The target is a DUF3368 domain-containing protein from Gammaproteobacteria.

Target sequence: MKVFCNTTPFIALSIVNQLALLPTLFGKIYAVDAVAEECAHGGPVSVPALGTLEWVEIIKSEPCESLILLELDKGEKHTLDMAHRMSADQVIIDEKLERDLGEYLGLNITGTLGILLKAK

Starting antibody Fv, numbered sequentially along each chain: VH: EVQLVESGGGLVQPGGSLRLSCAASGFTFSGNAMHWVRQAPGKGLEWVGAIWIGKGYTNYADSVKGRFTISADTSKNTAYLQMNSLRAEDTAVYYCARDQVPYGSDFFHYWGQGTLVTVSS VL: DIQMTQSPSSLSASVGDRVTITCRASQVVYNELAWYQQKPGKAPKLLIYAASKLQSGVPSRFSGSGSGTDFTLTISSLQPEDFATYYCQQALSKPWTFGQGTKVEIK

Here is the predicted structure of the unmutated complex.
Amino acid sequence: MKVFCNTTPFIALSIVNQLALLPTLFGKIYAVDAVAEECAHGGPVSVPALGTLEWVEIIKSEPCESLILLELDKGEKHTLDMAHRMSADQVIIDEKLERDLGEYLGLNITGTLGILLKAK
Amino acid sequence: EVQLVESGGGLVQPGGSLRLSCAASGFTFSGNAMHWVRQAPGKGLEWVGAIWIGKGYTNYADSVKGRFTISADTSKNTAYLQMNSLRAEDTAVYYCARDQVPYGSDFFHYWGQGTLVTVSS
Amino acid sequence: DIQMTQSPSSLSASVGDRVTITCRASQVVYNELAWYQQKPGKAPKLLIYAASKLQSGVPSRFSGSGSGTDFTLTISSLQPEDFATYYCQQALSKPWTFGQGTKVEIK
């Protein structure tokens, strides 16, 4: 089972001290290198360095020339591109445009709220 | 300690049926995939299929699709491989295997000892 | 299906030798590759996952390298308990496929 996660859900789950829900529900989580970089440069919220989490697999993104994904920022674009290339079973995304494009690509999408509801 | 124990192997005629069991202990039987992998005598390893126990989602290799069914009983911590329309090329040792939480994926961290299925007339 | 080709199919080596085994995928598998050890009459044992990560309890003389299509398992100093058959396995795309195996024998 392959599960990708974008920056915003990592931050949101860290804010509520529920980051451990990810390995509990999904086991290993894939994050593209751009997402790991964004988490490392975080603002007022402390996200653990993803490279220190044994349940996170950081992957190097491939060059992405998809016209459909051009409007996304770097982290969002590479998350969807790599999730599609690797036939991901789930993608954890909060941003509306990224979610809509993920569904267009045939990916199964959930957000931070969906994760918190599943844990309930 | 994680343990997987296969049972139900034996001799069966072509076209026959057999049900294998994989009894699990030492972990929670929910949330992860359970895989079946087989090895013909003197040959390499071949993935047969898997079940995601919490979601009931299954996948099969093309060589067994339509003939084999994987199921699980969470109350018994047991996965099953129902094998129908058996052929001589299904003769193998059958292993159950699983991934490791939180490293969950399609890497086989734990294996049972295997059970032999012989399909011969 | 992704085909996994191992080389060599067998080798002879002495205790203390450096041993390398290669695995080639028919298409890119990124780092979705594992290595297993199997002794006669026993189940396979995971050595390396995600191309280069050492499984808990596996001696540090085992290492994995490579990415994409070309992967290598290295045993830095062969020990008596390392004489076995080794398999690579890709986990990118179903069906999960294994290499044909490499038998490491005592010289």
């Amino acid at each position: 089972m392959k599960v990708f996660c974008n920056t915003t859900p990592f931050i949101a789950l860290s804010i509520v001290n529920q980051l451990a829900l990810l390995p509990t529900l999904f086991g290993k989580i894939y994050a593209v290198d751009a997402v790991a970089e964004e988490c490392a440069h975080g603002g007022p919220v402390s996200v653990p360095a993803l490279g220190t989490l044994e349940w996170v697999e950081i992957i190097k993104s491939e060059p992405c020339e998809s016209l459909i994904l051009l409007e996304l920022d770097k982290g969002e674009k590479h998350t969807l591109d790599m999730a599609h290339r690797m036939s991901a079973d789930q993608v954890i995304i909060d941003e509306k445009l990224e979610r809509d494009l993920g569904e267009y690509l045939g990916l199964n999408i959930t957000g931070t709220l969906g994760i918190l509801l599943k844990a309930k | 300690e994680v343990q997987l124990v296969e049972s139900g192997g034996g001799l069966v005629q072509p076209g026959g049926s057999l049900r294998l069991s994989c009894a699990a202990s030492g972990f929670t039987f929910s949330g992860n995939a359970m895989h079946w992998v087989r090895q013909a005598p003197g040959k390499g390893l071949e993935w047969v299929g898997a079940i995601w126990i919490g979601k009931g989602y299954t996948n099969y290799a093309d060589s067994v699709k339509g003939r084999f069914t994987i199921s699980a009983d969470t109350s018994k911590n047991t996965a099953y491989l129902q094998m129908n329309s058996l052929r001589a090329e299904d003769t193998a040792v059958y292993y159950c295997a699983r991934d490791q939480v939180p490293y969950g994926s399609d890497f086989f961290h734990y294996w049972g000892q295997g059970t032999l299925v012989t399909v011969s007339s | 299906d992704i085909q996994m080709t191992q080389s060599p199919s067998s080798l002879s080596a002495s205790v203390g030798d450096r041993v390398t085994i290669t695995c080639r995928a028919s298409q890119v598998v990124y780092n979705e590759l594992a290595w297993y050890q199997q002794k006669p009459g026993k189940a396979p044992k995971l050595l390396i996952y995600a191309a280069s990560k050492l499984q808990s309890g596996v001696p540090s003389r085992f290492s994995g390298s490579g990415s994409g299509t070309d992967f290598t398992l290295t045993i830095s100093s062969l020990q008596p308990e390392d004489f076995a058959t080794y398999y690579c396995q890709q986990a990118l795309s179903k069906p999960w496929t294994f290499g044909q195996g490499t038998k490491v024998e005592i010289k």

All structures and binding effects here are predicted rather than measured, and they could be mistaken.

Q: Is the variant with D to K at heavy-chain position 106, in CDR-H3, predicted to be a stronger binder?

A: No, it is predicted to be weaker, and the starting antibody remains the working design. Heavy-chain D106 forms a salt bridge with target K2 and a hydrogen bond to the backbone of target M1. The variant cannot be placed reliably on the target, so its contacts are unknown. A likely cause of the drop is that lysine puts a positive charge where target K2 had a negative partner.

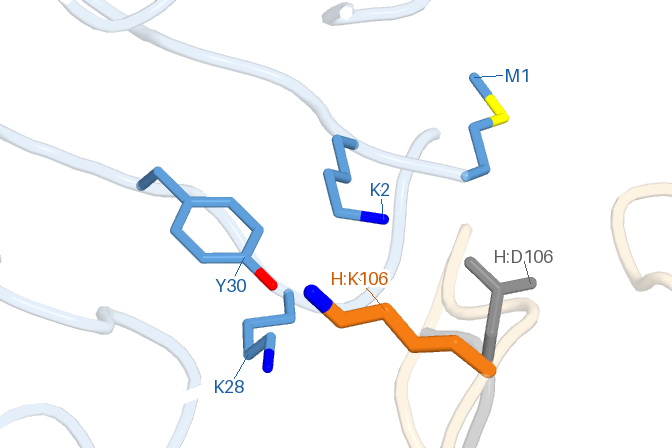
The heavy-chain D to K swap at 106 is laid onto the earlier pose, with the old side chain gray, the new one orange, and target M1, K2, K28 and Y30 blue. Only one of the repeated predictions is pictured each time, with dashes for its possible hydrogen bonds; a bond that most other predictions lack is treated as absent in the text.

Q: After swapping K to W at heavy-chain position 55, in CDR-H2, does predicted binding go down?

A: No, it goes up sharply, and this becomes the working design. The lysine only grazes target M1 and Q90. Tryptophan packs against target M1, L25, F26, Q90, T110, I115 and K118, while its backbone hydrogen-bonds to L25 and K118. Much of this patch is hydrophobic, so a broad aromatic ring probably suits it better than a flexible, charged chain.

Other contacts shift too. Heavy-chain G31 gains a backbone hydrogen bond with target T24, and light-chain Y30 gains a hydrogen bond to target E62, while heavy-chain Y103 lets go of target E54.

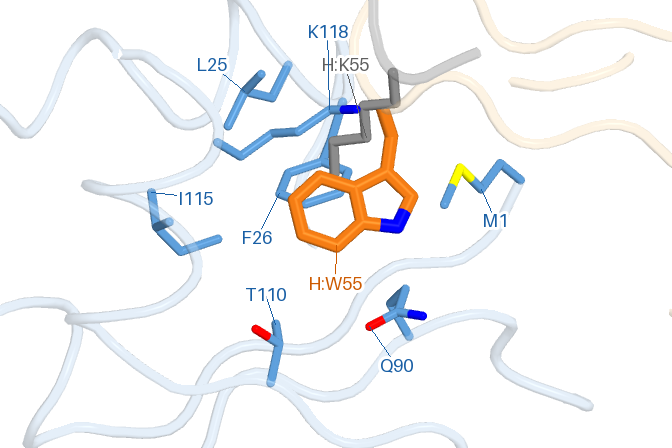
The heavy-chain K to W swap at 55 is shown with the old binder laid onto the new pose, among target M1, L25, F26, Q90, T110, I115 and K118.

Q: What is the expected outcome of S to R at light-chain position 93, in CDR-L3?

A: Binding is probably about unchanged, so the working design keeps its serine. That serine makes only faint contact with target S87, whereas arginine packs against it and forms a hydrogen bond. The new bond may do little more than repay the cost of displacing water and holding a long side chain still.

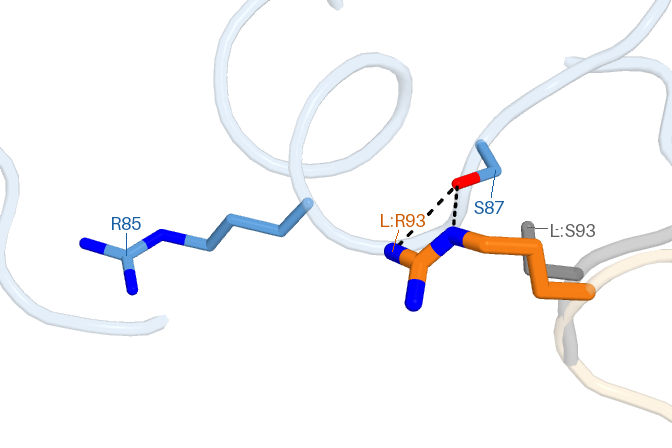
The light-chain S to R swap at 93 is shown beside target R85 and S87.

Q: Is it correct that G to N at heavy-chain position 31, in CDR-H1, outperforms the working design in predicted binding?

A: No, it is predicted to underperform, and glycine stays. The backbone of heavy-chain G31 hydrogen-bonds to the backbone of target T24. Asparagine packs against T24 but loses that bond. Having no side chain may be what lets glycine bring the backbones close enough to pair.

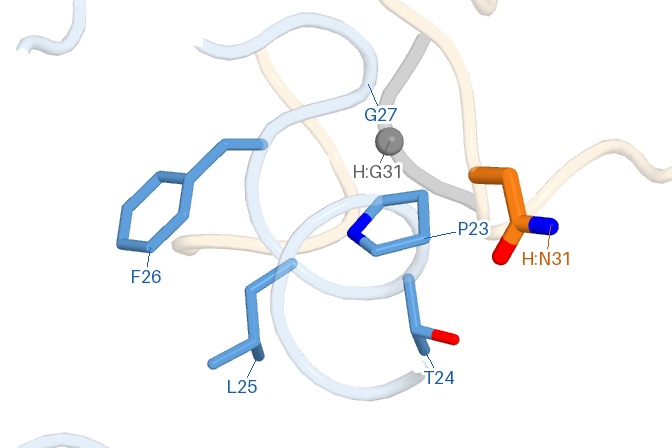
The heavy-chain G to N swap at 31 is shown beside target P23, T24, L25, F26 and G27.

Q: Does W to A at heavy-chain position 55 make a stronger binder in the predictions?

A: No, it makes a weaker predicted binder and is set aside. Alanine still touches target M1 and F26, but the packing on L25, Q90, T110, I115 and K118 disappears, along with the backbone hydrogen bonds. Nearby heavy-chain Y57 also loses its packing on target M1. A methyl group is evidently too small to cover this patch.

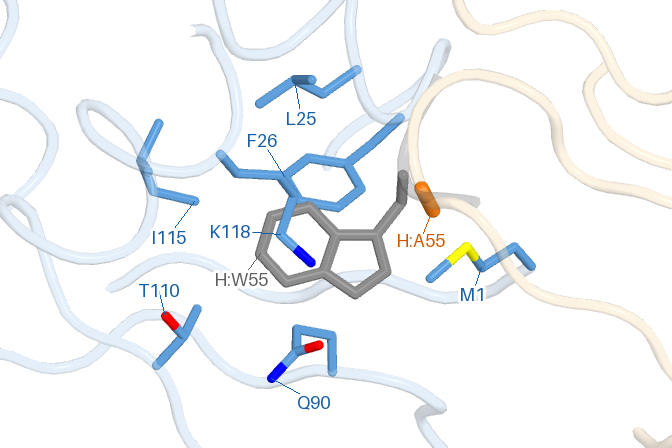
The heavy-chain W to A swap at 55 is shown among target M1, L25, F26, Q90, T110, I115 and K118.

Q: With G to Q at heavy-chain position 31, is binding expected to fall?

A: Yes, it is expected to fall steeply, so glycine stays again. Like asparagine, glutamine packs on target T24 at the expense of the backbone hydrogen bond. This time heavy-chain W55 also loses its backbone bond with target L25. The longer side chain may push a wider stretch of the antibody away from this target helix.

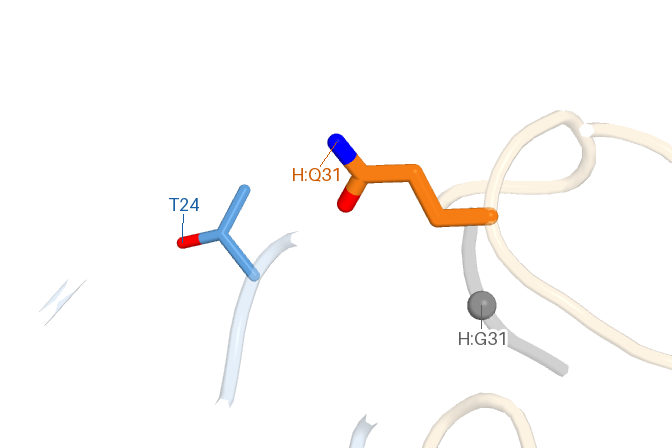
The heavy-chain G to Q swap at 31 is shown beside target T24, with the old binder laid onto the new pose.

Q: What binding outcome is expected from S to T at light-chain position 93?

A: Probably little change, and the swap is not kept. Threonine turns serine's glancing contact with target S87 into a hydrogen bond, and heavy-chain Y103 regains packing on target E54. As with arginine, bonding to S87 brings no clear predicted benefit.

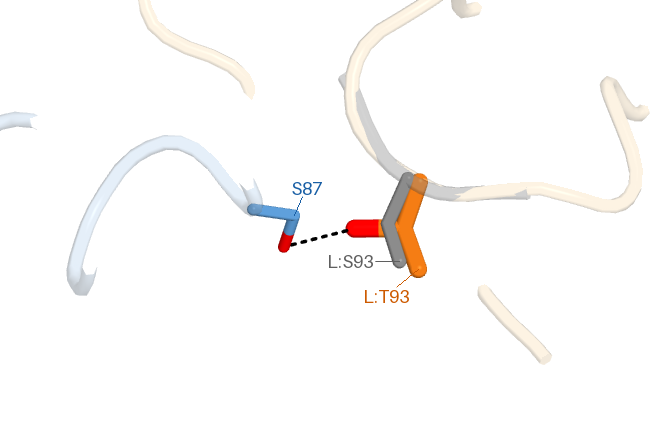
The light-chain S to T swap at 93 is shown beside target S87.

Q: Is it fair to say that S to P at light-chain position 93 beats the working design in modelled binding?

A: Yes, it is modelled to bind better and becomes the working design. Proline, like serine, only brushes target S87, so direct contact does not explain the gain. Its ring restricts the backbone and may hold CDR-L3 in a useful shape, which arginine and threonine would not do.

Elsewhere, heavy-chain Y57 gains a hydrogen bond to target D89, and heavy-chain Y103 packs on target P23 and W55. Heavy-chain V101 loses its packing on target G27, and heavy-chain P102 on target E54 and W55.

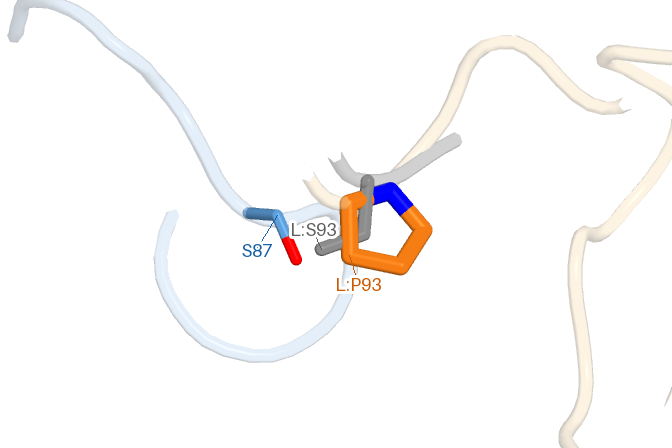
The light-chain S to P swap at 93 is shown beside target S87.

Q: Is the design with L to F at light-chain position 92, in CDR-L3, a stronger predicted binder?

A: No, it is predicted to be much weaker, and leucine stays. Both residues pack on target M86, and phenylalanine even adds a backbone hydrogen bond to target K2. However, light-chain Y30 loses its packing on target M86, light-chain E32 on target K2, and heavy-chain D106 on target M1. The larger, rigid ring seems to crowd its neighbours out of place.

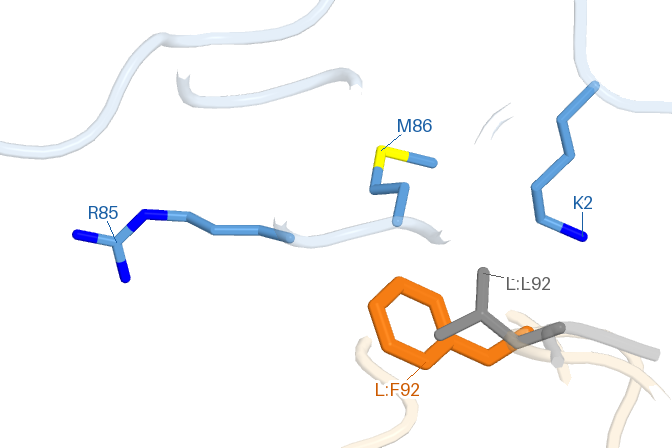
The light-chain L to F swap at 92 is shown beside target K2, R85 and M86.

Q: Does computed binding go down after G to A at heavy-chain position 54, in CDR-H2?

A: No, computed binding goes up, and the alanine joins the working design. Glycine lies near target T24, L25 and K118 with hardly any contact. Alanine packs on L25, its methyl group plausibly filling a small gap against that hydrophobic side chain.

Next door, heavy-chain W55 packs on target I115 but gives up its backbone bond with target L25, so that bond appears dispensable. In CDR-H3, heavy-chain V101 and P102 return to target G27 and E54, respectively, while heavy-chain Y103 leaves target P23 and W55.

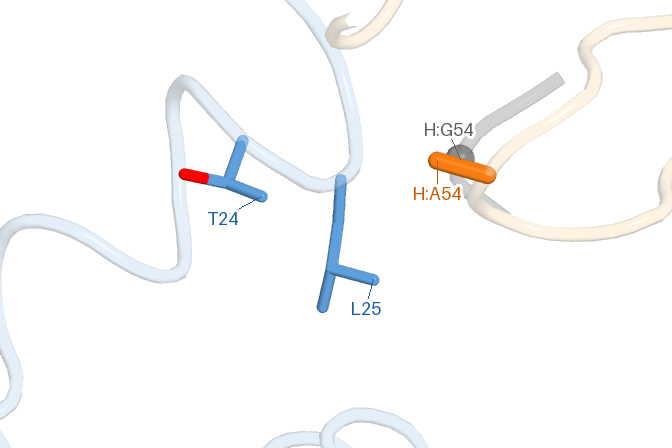
The heavy-chain G to A swap at 54 is shown beside target T24 and L25.

Q: What is the expected result of W to Y at heavy-chain position 55?

A: Probably greatly diminished binding, so tryptophan stays. Tyrosine retains packing on target M1, F26 and K118 and the backbone bond to K118, and it hydrogen-bonds to Q90. It no longer packs on L25, Q90, T110 or I115. Heavy-chain G31 also loses its bond with target T24, and heavy-chain V101 and S105 lose their packing on target G27 and K28, respectively.

A smaller ring with a polar tip apparently cannot replace tryptophan's broad surface. The wider disruption may be why the drop is steeper than with alanine, although that swap was made in an earlier working design.

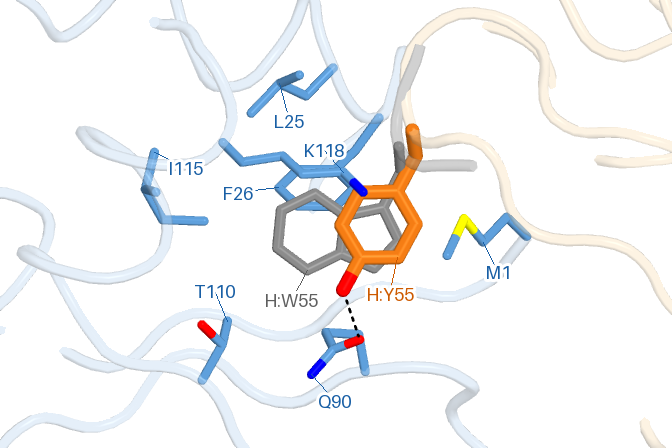
The heavy-chain W to Y swap at 55 is shown among target M1, L25, F26, Q90, T110, I115 and K118.

Q: Would it be correct to expect S to D at heavy-chain position 105, in CDR-H3, to outperform the working design?

A: No, predicted performance is on par, and serine stays. Both residues pack on target K28, and aspartate forms no salt bridge with it despite the opposite charge. Heavy-chain G104 gains a backbone bond with target K28 and heavy-chain Y103 packs on target P23 and W55, while heavy-chain V101 and P102 lose packing. These exchanges seem to cancel out.

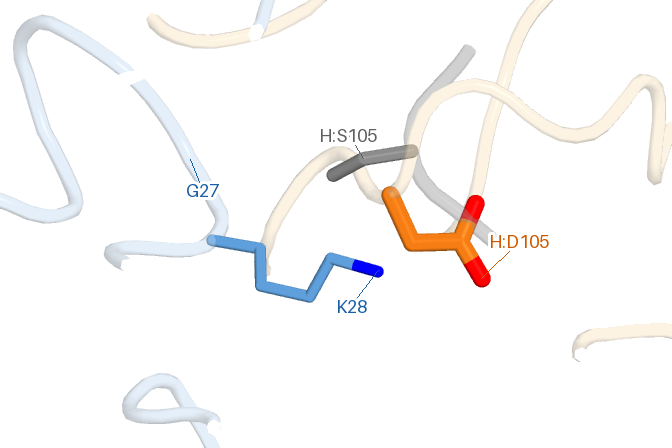
The heavy-chain S to D swap at 105 is shown beside target G27 and K28.

Q: Is the variant with P to G at heavy-chain position 102, in CDR-H3, modelled as a stronger binder?

A: No, it is modelled to bind about as well, and proline is retained. Proline packs on target E54 and W55. Glycine gives that up for a backbone hydrogen bond with target G27, and heavy-chain Y103 adds packing on target E57. This loop appears to have more than one comparable way of resting on the target.

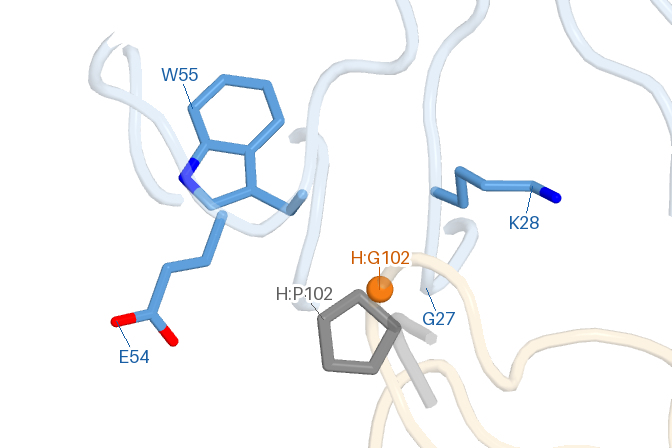
The heavy-chain P to G swap at 102 is shown beside target G27, K28, E54 and W55.

Q: Following Y to N at heavy-chain position 57, in CDR-H2, does predicted binding decline?

A: Yes, it is predicted to decline, and tyrosine stays. Heavy-chain Y57 packs on target M1 and D89 and hydrogen-bonds to D89. Asparagine is left with just a light touch on M1. It can form hydrogen bonds too, but it probably lacks the reach and flat surface needed here.

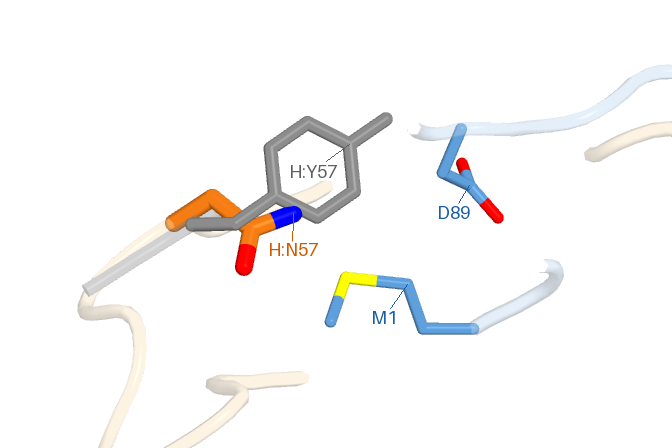
The heavy-chain Y to N swap at 57 is shown beside target M1 and D89.

The best design overall carries G to A at heavy-chain position 54, K to W at heavy-chain position 55 and S to P at light-chain position 93. It is predicted to bind far better than the starting antibody, with a confidently modelled interface.

Final sequence: VH: EVQLVESGGGLVQPGGSLRLSCAASGFTFSGNAMHWVRQAPGKGLEWVGAIWIAWGYTNYADSVKGRFTISADTSKNTAYLQMNSLRAEDTAVYYCARDQVPYGSDFFHYWGQGTLVTVSS VL: DIQMTQSPSSLSASVGDRVTITCRASQVVYNELAWYQQKPGKAPKLLIYAASKLQSGVPSRFSGSGSGTDFTLTISSLQPEDFATYYCQQALPKPWTFGQGTKVEIK

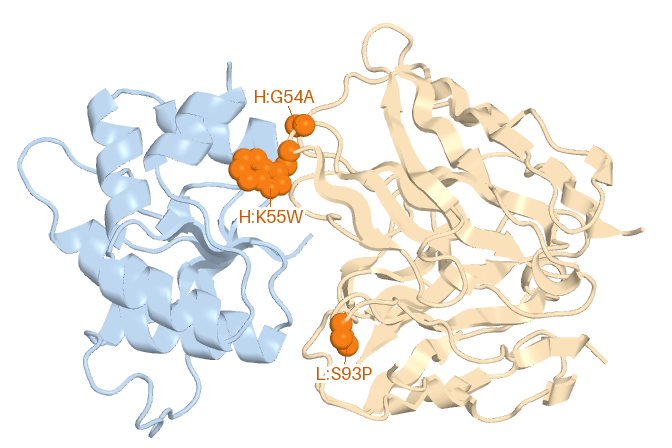
The final complex is shown with the target pale blue, the binder pale orange, and the side chains that differ from the start as orange spheres.

Above all, the predictions favor tryptophan at heavy-chain 55, covering the patch around target M1, L25, F26 and I115. Beside it they favor alanine at heavy-chain 54 against target L25, and tyrosine at heavy-chain 57 reaching target M1 and D89. They also favor glycine at heavy-chain 31 for backbone pairing with target T24, and acidic D106 on the heavy chain facing target K2. On the light chain, they prefer leucine at 92 against target M86 and proline at 93.

The predictions argue against smaller side chains at heavy-chain 55 or 57, added bulk at heavy-chain 31 or light-chain 92, and a positive charge at heavy-chain 106. Heavy-chain 102 and 105 tolerate the swaps tried, and a hydrogen bond to target S87 offers no clear gain. On this target, they tend to reward side chains that fill the available space while leaving neighbouring contacts room to form.